Side-chain edits in an antibody Fv modelled against a DUF2187 protein

This site on the DUF2187 domain-containing protein from Secundilactobacillus posed a problem of mixed chemistry. Nonpolar side chains lay among charged ones, so a binder had to cover the former without stranding the latter away from water. All structures and binding effects described here were predicted by computation, and none was measured.

Target sequence: MQKFQQGELVRYESAEELQGPVIGKVIQVLQSNVVIEVLNFYFKDRQRVSELNFVITACPTELKSLRVINYGN

Starting Fv: VH: EVQLVESGAEVVKPGASVKMSCKASGYTLTSDVMHWIKQTPGQGLEWIGAIDTGDGSTSYTQKFKVKATLTSDKSSSTAYMQLSSLTSEDSAVYFCARDNFDKGGALEYWGQGTSVTVSS VL: DIVMTQSPASLTVSLGQRATISCRASKSLSSSLSKLFHWYQQRPGQPPKLLIYLVSNLASGVPARFNGSGSGTDFTLNIHPVEEEDAATYYCQHHFLGLPTFGSGTKLEIK

Here is the predicted structure of the unmutated complex.
């Protein structure tokens, strides 16, 4: 299972609450979950993402690291 | 590789409507978002709206909500934009573009543009 | 509602020198959201082409003489050394909460 680090950009999929993918930044890595801040989302999900206050607690299997994006901070 | 080919230039009279097309190849228009952008001569780029080509859902800026209508046809991999009640302010080049979601929504692929000239 | 303001509106630079183009967002965003910022190059008679995505990442085929930087509300595109093929209009763009917003554009001319 892929390990994630704080500050890392990730793609979130398979959310039953959302119709499309999310680009998020890992803000906290928990024992069984990863907390991400929503940076980009599918346009039909705008209301739902706002209801979540732009934060998603994801299962690691729902996340993929964005290999083509290189953030310094 | 994705390619976007737009319909040809249009010269139209004030008050008319125009419908332009954007045909995708190298990828099917089944569940992806197509964007439309206006470029006026000597001015910047202006986002009009987007359509999910999979289910037809649309989103527009407030400025274009009445002016533009976005549709799509999955069987032909073609997205359409209709502009209504044309005035000289609608004379512009109109681009279709497809974003790359993993690159933060950057518009990675662009059509060649459709020139619309509204003249009396 | 975000307005992206570019400066200068036009710029003339000698071959081999540095061109610096600035873009300012009208609103402050969180540090994460401010990273949804991109640059486009549009040569005369062509559609825009993605140049830099997510502040500083070069798009495929873009030479290393292009450099993007910035954070918060202020972003910069540097071109050094400037070459003849760089004559174009450059647009910044922010992807604010699902809404693409473009800058006013900067025309670069080479002397």
């Amino acid at each position: 299972m892929q390990k994630f680090q704080q500050g890392e950009l990730v793609r979130y999929e398979s959310a039953e609450e959302l119709q499309g993918p999310v680009i998020g930044k890992v803000i906290q890595v928990l024992q069984s979950n990863v907390v991400i801040e929503v940076l980009n989302f599918y346009f039909k999900d705008r209301q739902r993402v706002s209801e979540l206050n732009f934060v998603i607690t994801a299962c690691p299997t729902e996340l993929k690291s964005l290999r083509v994006i290189n953030y310094g901070n | 590789e994705v390619q976007l080919v737009e319909s040809g230039a249009e010269v139209v009279k004030p008050g008319a409507s125009v419908k332009m097309s954007c045909k995708a190849s190298g990828y099917t228009l089944t569940s992806d978002v197509m964007h439309w952008i206006k470029q006026t001569p000597g001015q910047g780029l202006e986002w009009i709206g987007a359509i999910d080509t999979g289910d037809g859902s649309t989103s527009y800026t407030q400025k274009f909500k009445v002016k533009a209508t976005l549709t799509s046809d999955k069987s032909s991999s073609t997205a359409y934009m209709q502009l209504s009640s044309l005035t000289s302010e609608d004379s512009a080049v109109y681009f279709c573009a497809r974003d790359n979601f993993d690159k933060g929504g950057a518009l990675e692929y662009w059509g060649q543009g459709t020139s619309v000239t509204v003249s009396s | 509602d975000i307005v992206m303001t570019q400066s200068p509106a036009s710029l003339t630079v000698s071959l081999g020198q540095r061109a610096t183009i600035s873009c300012r967002a009208s609103k402050s965003l969180s540090s994460s959201l401010s990273k949804l910022f991109h640059w486009y190059q549009q040569r005369p008679g062509q559609p825009p082409k993605l140049l830099i995505y997510l502040v500083s990442n070069l798009a495929s085929g873009v030479p290393a003489r292009f450099n993007g930087s910035g954070s918060g509300t202020d972003f910069t595109l540097n071109i050094h050394p400037v070459e003849e093929e760089d004559a174009a209009t450059y647009y910044c763009q922010h992807h604010f909460l699902g809404l693409p917003t473009f800058g006013s554009g900067t025309k670069l001319e080479i002397k």

Numbering ran sequentially along each chain, and antibody residues are labelled heavy or light. Initially, heavy CDR-H2 covered target Y42, F43 and K44, heavy F101 and D102 met target I23 and R11, respectively, and light CDR-L1 lay over target L39.

The first mutant, N to W at light position 57 in CDR-L2, was predicted to bind better than the start. Asparagine had made no stable contact, whereas tryptophan lay against target L66, R67, N70 and Y71, probably because its broad ring could span the gap. Heavy D102 also gained a backbone hydrogen bond to target N70. This mutant became the current lead.

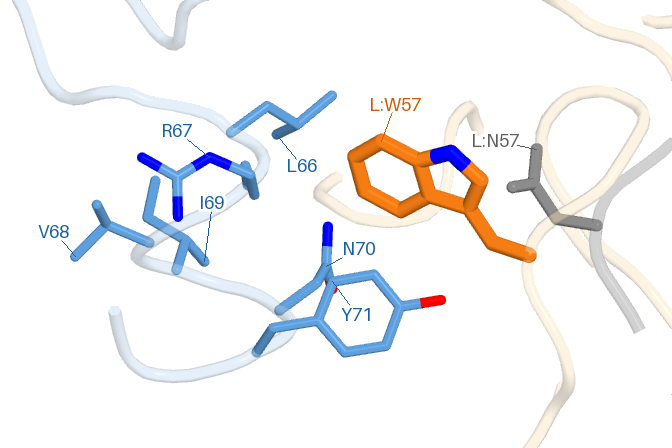
N to W at light position 57, with the old side chain gray, the new one orange and target L66 through Y71 blue. In every panel, a dashed line is a polar contact in that particular model; the text counts only contacts that most of the models share.

Combining F to I at heavy position 101, S to R at light position 32 and Y to N at light framework position 53 gave a predicted loss. The phenylalanine had contacted target P21, V22, I23, N40 and F41, the serine had hydrogen-bonded to target K25 and E37, and the tyrosine had met target N70. The mutant could not be placed reliably, so its contacts were unknown.

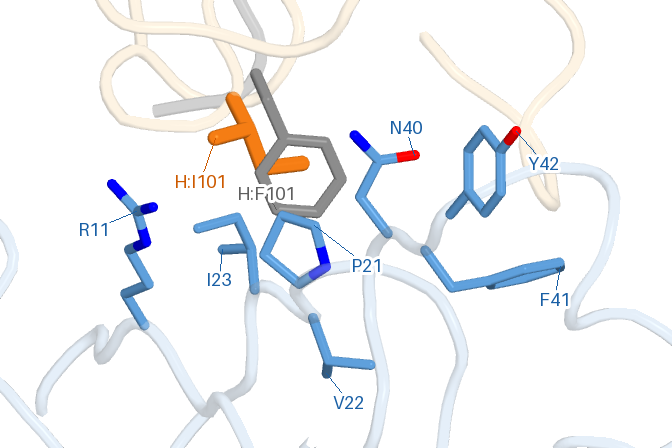
F to I at heavy position 101, near target P21, I23 and F41.

Predicted affinity decreased with L to D at light position 97 in CDR-L3. Leucine had rested against target F41 and F54. No dependable model emerged, but a carboxylate plausibly suited these aromatic neighbours poorly.

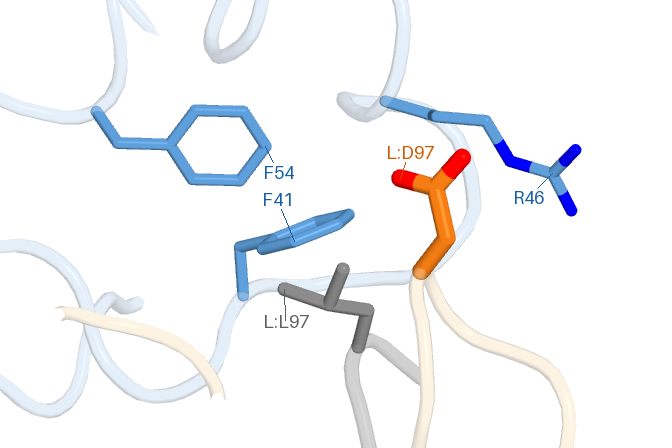
L to D at light position 97, with target F41, R46 and F54.

S to G at heavy position 59, D to N at heavy position 102 and L to E at light position 36 together had a strongly negative predicted effect. The edits removed a side chain touching target F43, neutralized the salt-bridge partner of target R11 and put a charge where leucine had met target L39. Any could have contributed, and the new geometry was uncertain.

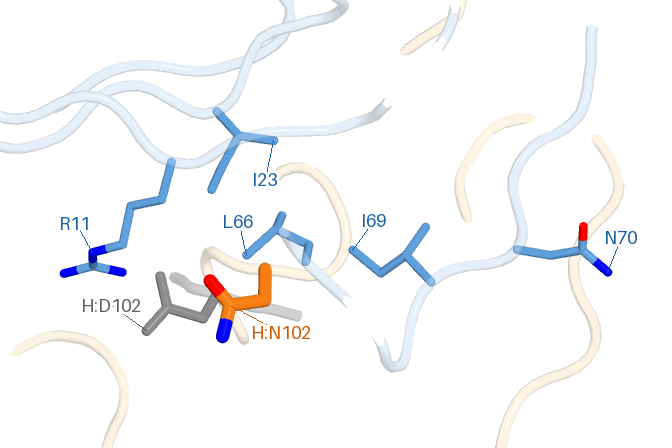
D to N at heavy position 102, beside target R11, I69 and N70.

A mutant carrying G to P at heavy position 104, S to T at light position 32 and L to M at light position 97 was predicted to bind worse. Proline might have strained CDR-H3 near target N40, while the other edits might have disturbed contacts with target K25, E37 and F54. No trustworthy pose was available to check.

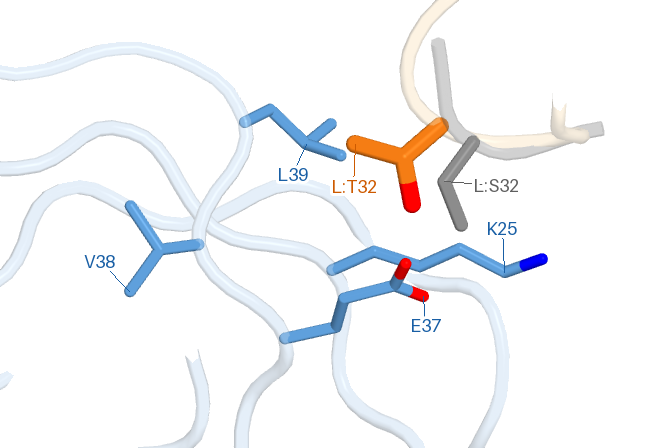
S to T at light position 32, overlaid on the earlier pose near target K25, E37 and L39.

L to F at heavy position 29 in CDR-H1, W to N at light position 57 and P to I at light position 100 in CDR-L3 produced a large predicted loss. Of the replaced residues, only tryptophan had consistently engaged the target. Its removal was a likely cause, though not an isolated one, and the mutant's placement was unresolved.

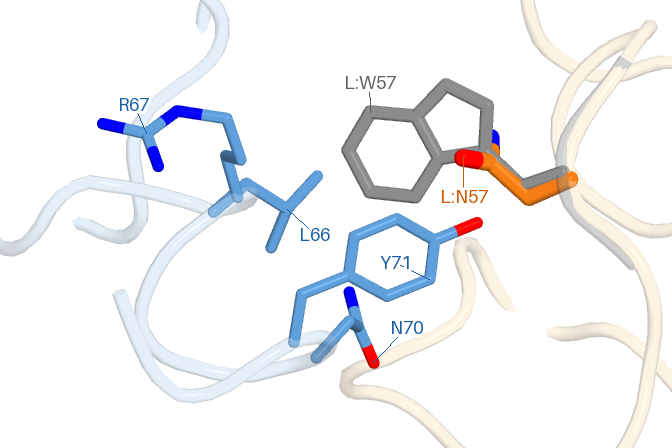
W to N at light position 57, overlaid on the earlier pose near target L66, R67, N70 and Y71.

K to F at light position 35 in CDR-L1 produced a large predicted gain. Lysine had only grazed target L9 and phenylalanine made no persistent contact, so direct packing did not explain it. The edit may have relieved repulsion from target K25, which lay near the lysine in the starting model, or settled the loop, since light S34 now met target L39 and light L36 reached target I23. It joined light W57 in the current lead.

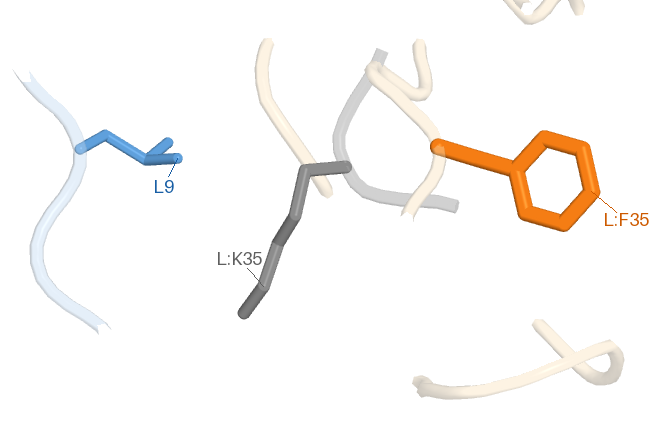
K to F at light position 35, with target L9.

With S to D at heavy position 57, D to Y at heavy position 102 and S to I at light position 32, predicted affinity decreased sharply. The heavy serine had touched target F43 and K44, and the light serine had skimmed target E37. The new contacts could not be established, but tyrosine could not retain the salt bridge to target R11, one possible cause.

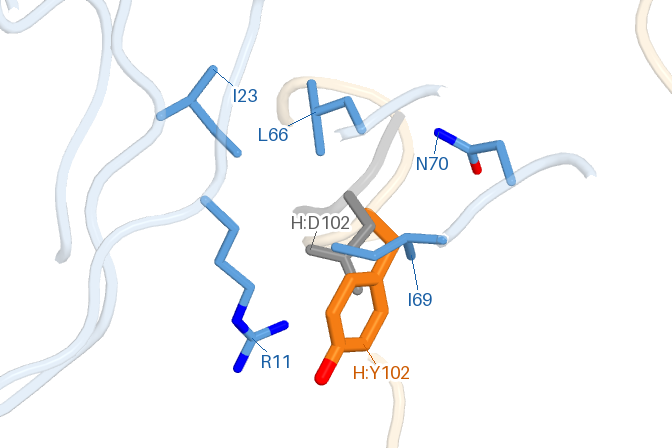
D to Y at heavy position 102, overlaid on the earlier pose near target R11, I69 and N70.

The mutant with L to F at light position 36 in CDR-L1 was predicted to bind much worse. Both side chains contacted target I23, L39 and N40, but heavy D102 lost its backbone hydrogen bond to target N70 and light W57 lost target R67. The bulkier ring may have shifted the surrounding interface.

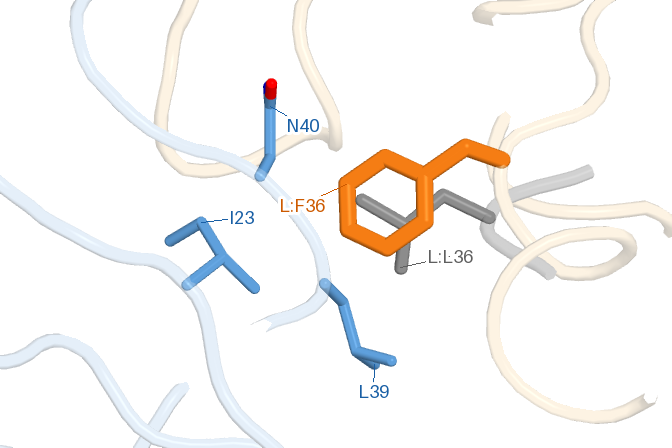
L to F at light position 36, with target I23, L39 and N40.

For G to N at heavy position 104 in CDR-H3, the predicted effect was strongly negative. Glycine had brushed target N40, and asparagine added only glancing contact with target I23 and L39. Meanwhile, light S34, L36 and W57 each lost some packing, suggesting that a side chain here crowded the light chain.

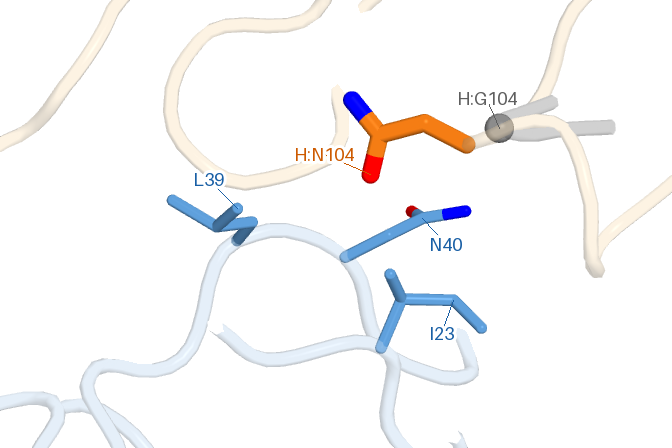
G to N at heavy position 104, near target I23, L39 and N40.

L to M at light position 33 in CDR-L1 brought a predicted loss. Marginal contact with target E37 gave way to equally marginal contact with target L39 and F54. Light F35 gained packing while light S34 and L36 lost some, apparently an unfavorable exchange.

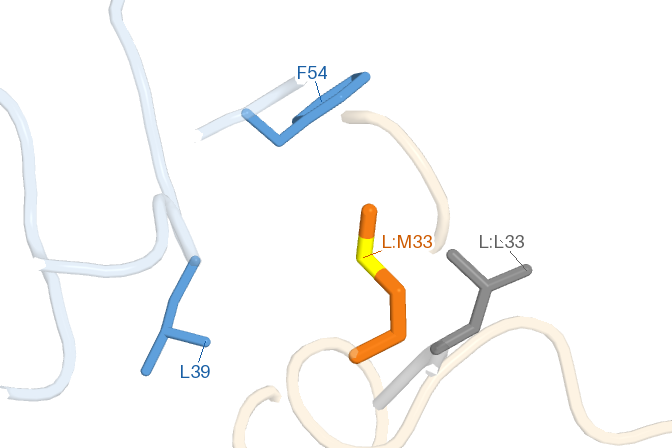
L to M at light position 33 near target L39 and F54, with the old binder overlaid on the new pose.

Changing L to M at light position 54 in CDR-L2 decreased predicted affinity. Methionine pressed against target L66, which leucine had scarcely reached, but light L36 came away from target I23 and L39. That cost may have outweighed the local gain.

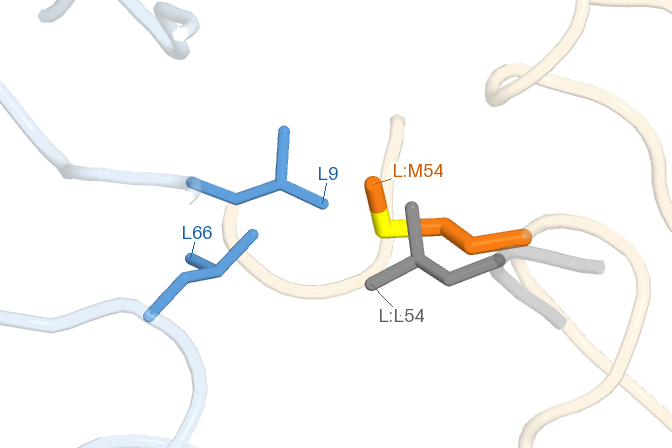
L to M at light position 54, with target L9 and L66.

S to T at heavy position 57, F to V at light position 37 and L to R at light position 97 together increased predicted affinity. Threonine kept contact with target F43 but not K44, and light position 37 in CDR-L1 still had no lasting target contact. Arginine, like leucine, lay against target F54, perhaps helped by the attraction of cations to aromatic rings, and kept a backbone hydrogen bond to target R46. Heavy A50 reached target F43, and heavy F101 added target Y42 and a backbone hydrogen bond to target N40, while heavy D52 lost its bond to target Y42. No single edit could be credited, and all three entered the current lead.

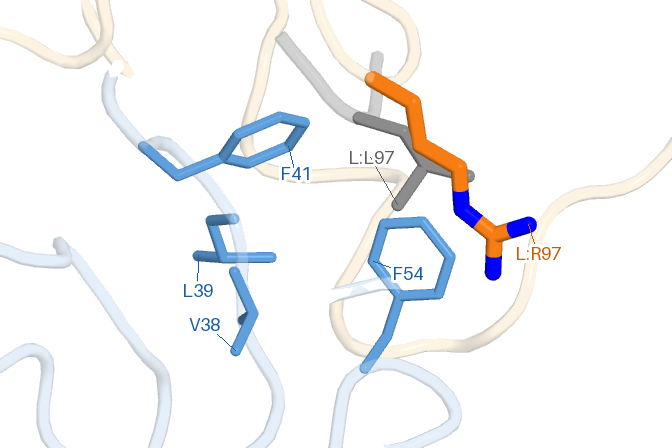
L to R at light position 97, near target L39, F41 and F54.

On this background, L to F at light position 36 gave a large predicted loss. The ring reached target I23 and N40 as well as leucine's partner, target L39, but heavy A50 and F101 lost their newly acquired contacts. Extra bulk again seemed to be paid for elsewhere.

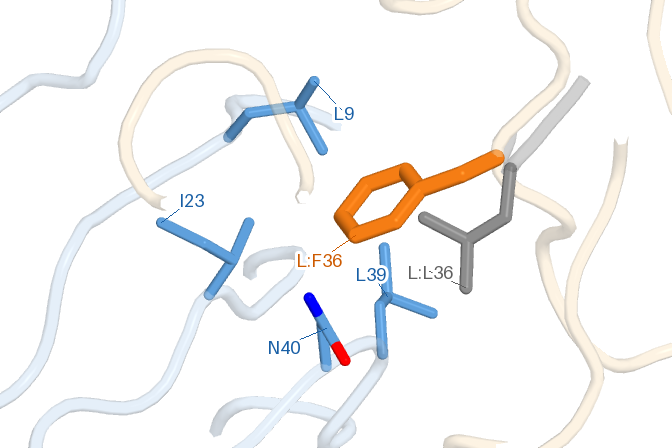
L to F at light position 36, with target L9, I23, L39 and N40.

A mutant combining V to I at heavy position 33 in CDR-H1, W to N at light position 57 and R to L at light position 97 was predicted to bind far worse. Isoleucine added contact with target Y42 and leucine preserved arginine's contacts, but asparagine left target L66, R67, N70 and Y71 without their aromatic partner. Heavy D102 also lost target I69 and N70. Removal of tryptophan was the likeliest cause, although it was not tested alone.

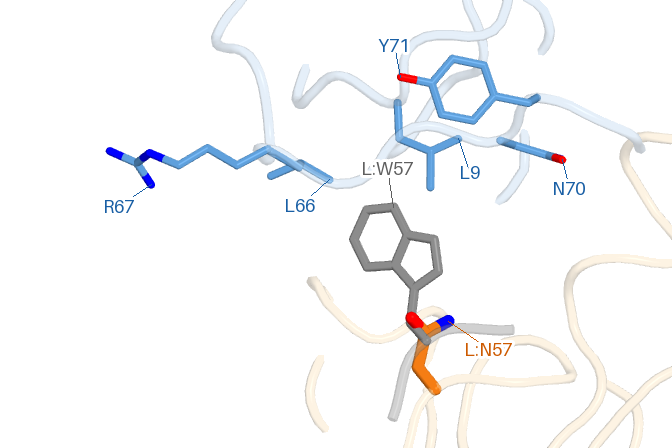
W to N at light position 57, beside target L66, R67, N70 and Y71.

G to S at heavy position 105 in CDR-H3 left predicted affinity essentially unchanged. Serine turned a faint contact with target N40 into a hydrogen bond, possibly offset by lost packing at heavy A50 and F101. The edit was not retained.

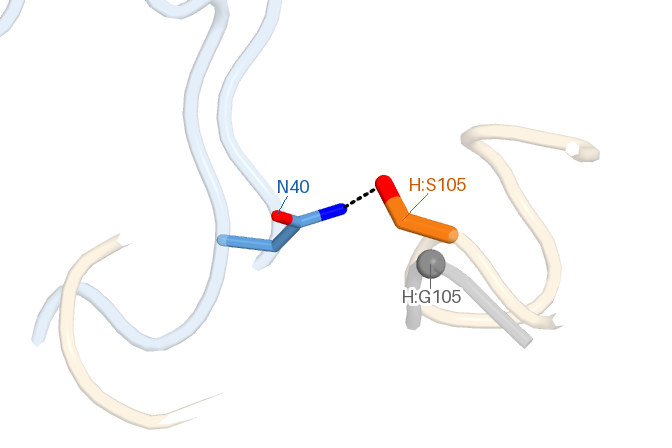
G to S at heavy position 105, with target N40.

The best design overall carried heavy T57 and light F35, V37, W57 and R97, and was predicted to bind far better than the start.

Final Fv: VH: EVQLVESGAEVVKPGASVKMSCKASGYTLTSDVMHWIKQTPGQGLEWIGAIDTGDGTTSYTQKFKVKATLTSDKSSSTAYMQLSSLTSEDSAVYFCARDNFDKGGALEYWGQGTSVTVSS VL: DIVMTQSPASLTVSLGQRATISCRASKSLSSSLSFLVHWYQQRPGQPPKLLIYLVSWLASGVPARFNGSGSGTDFTLNIHPVEEEDAATYYCQHHFRGLPTFGSGTKLEIK

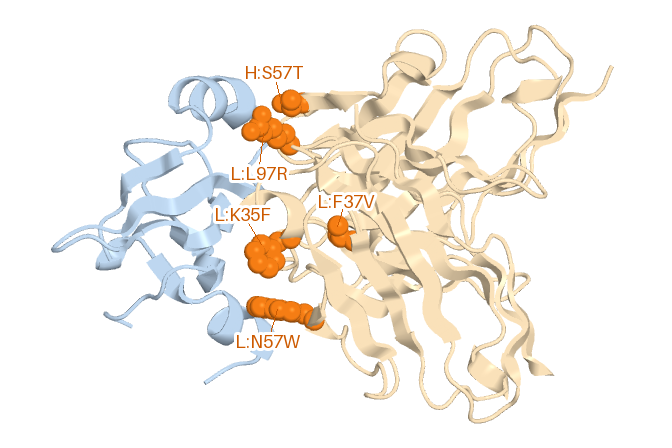
The final complex, with the target pale blue, the binder pale orange and side chains differing from the start as orange spheres.

The predictions favored a large aromatic at light position 57 against target L66, R67, N70 and Y71, and phenylalanine over lysine at light position 35, which ultimately rested on target K25. They were consistent with keeping aromatic heavy F101 near target I23 and F41, acidic heavy D102 and D55 opposite target R11 and K44, and small residues around target F43, although none was tested alone. Near target F54, light position 97 accommodated leucine or arginine. The predictions disfavored aspartate there, methionine at light position 33 or 54, and above all added bulk at light L36 or heavy G104, where leucine and glycine were preferred.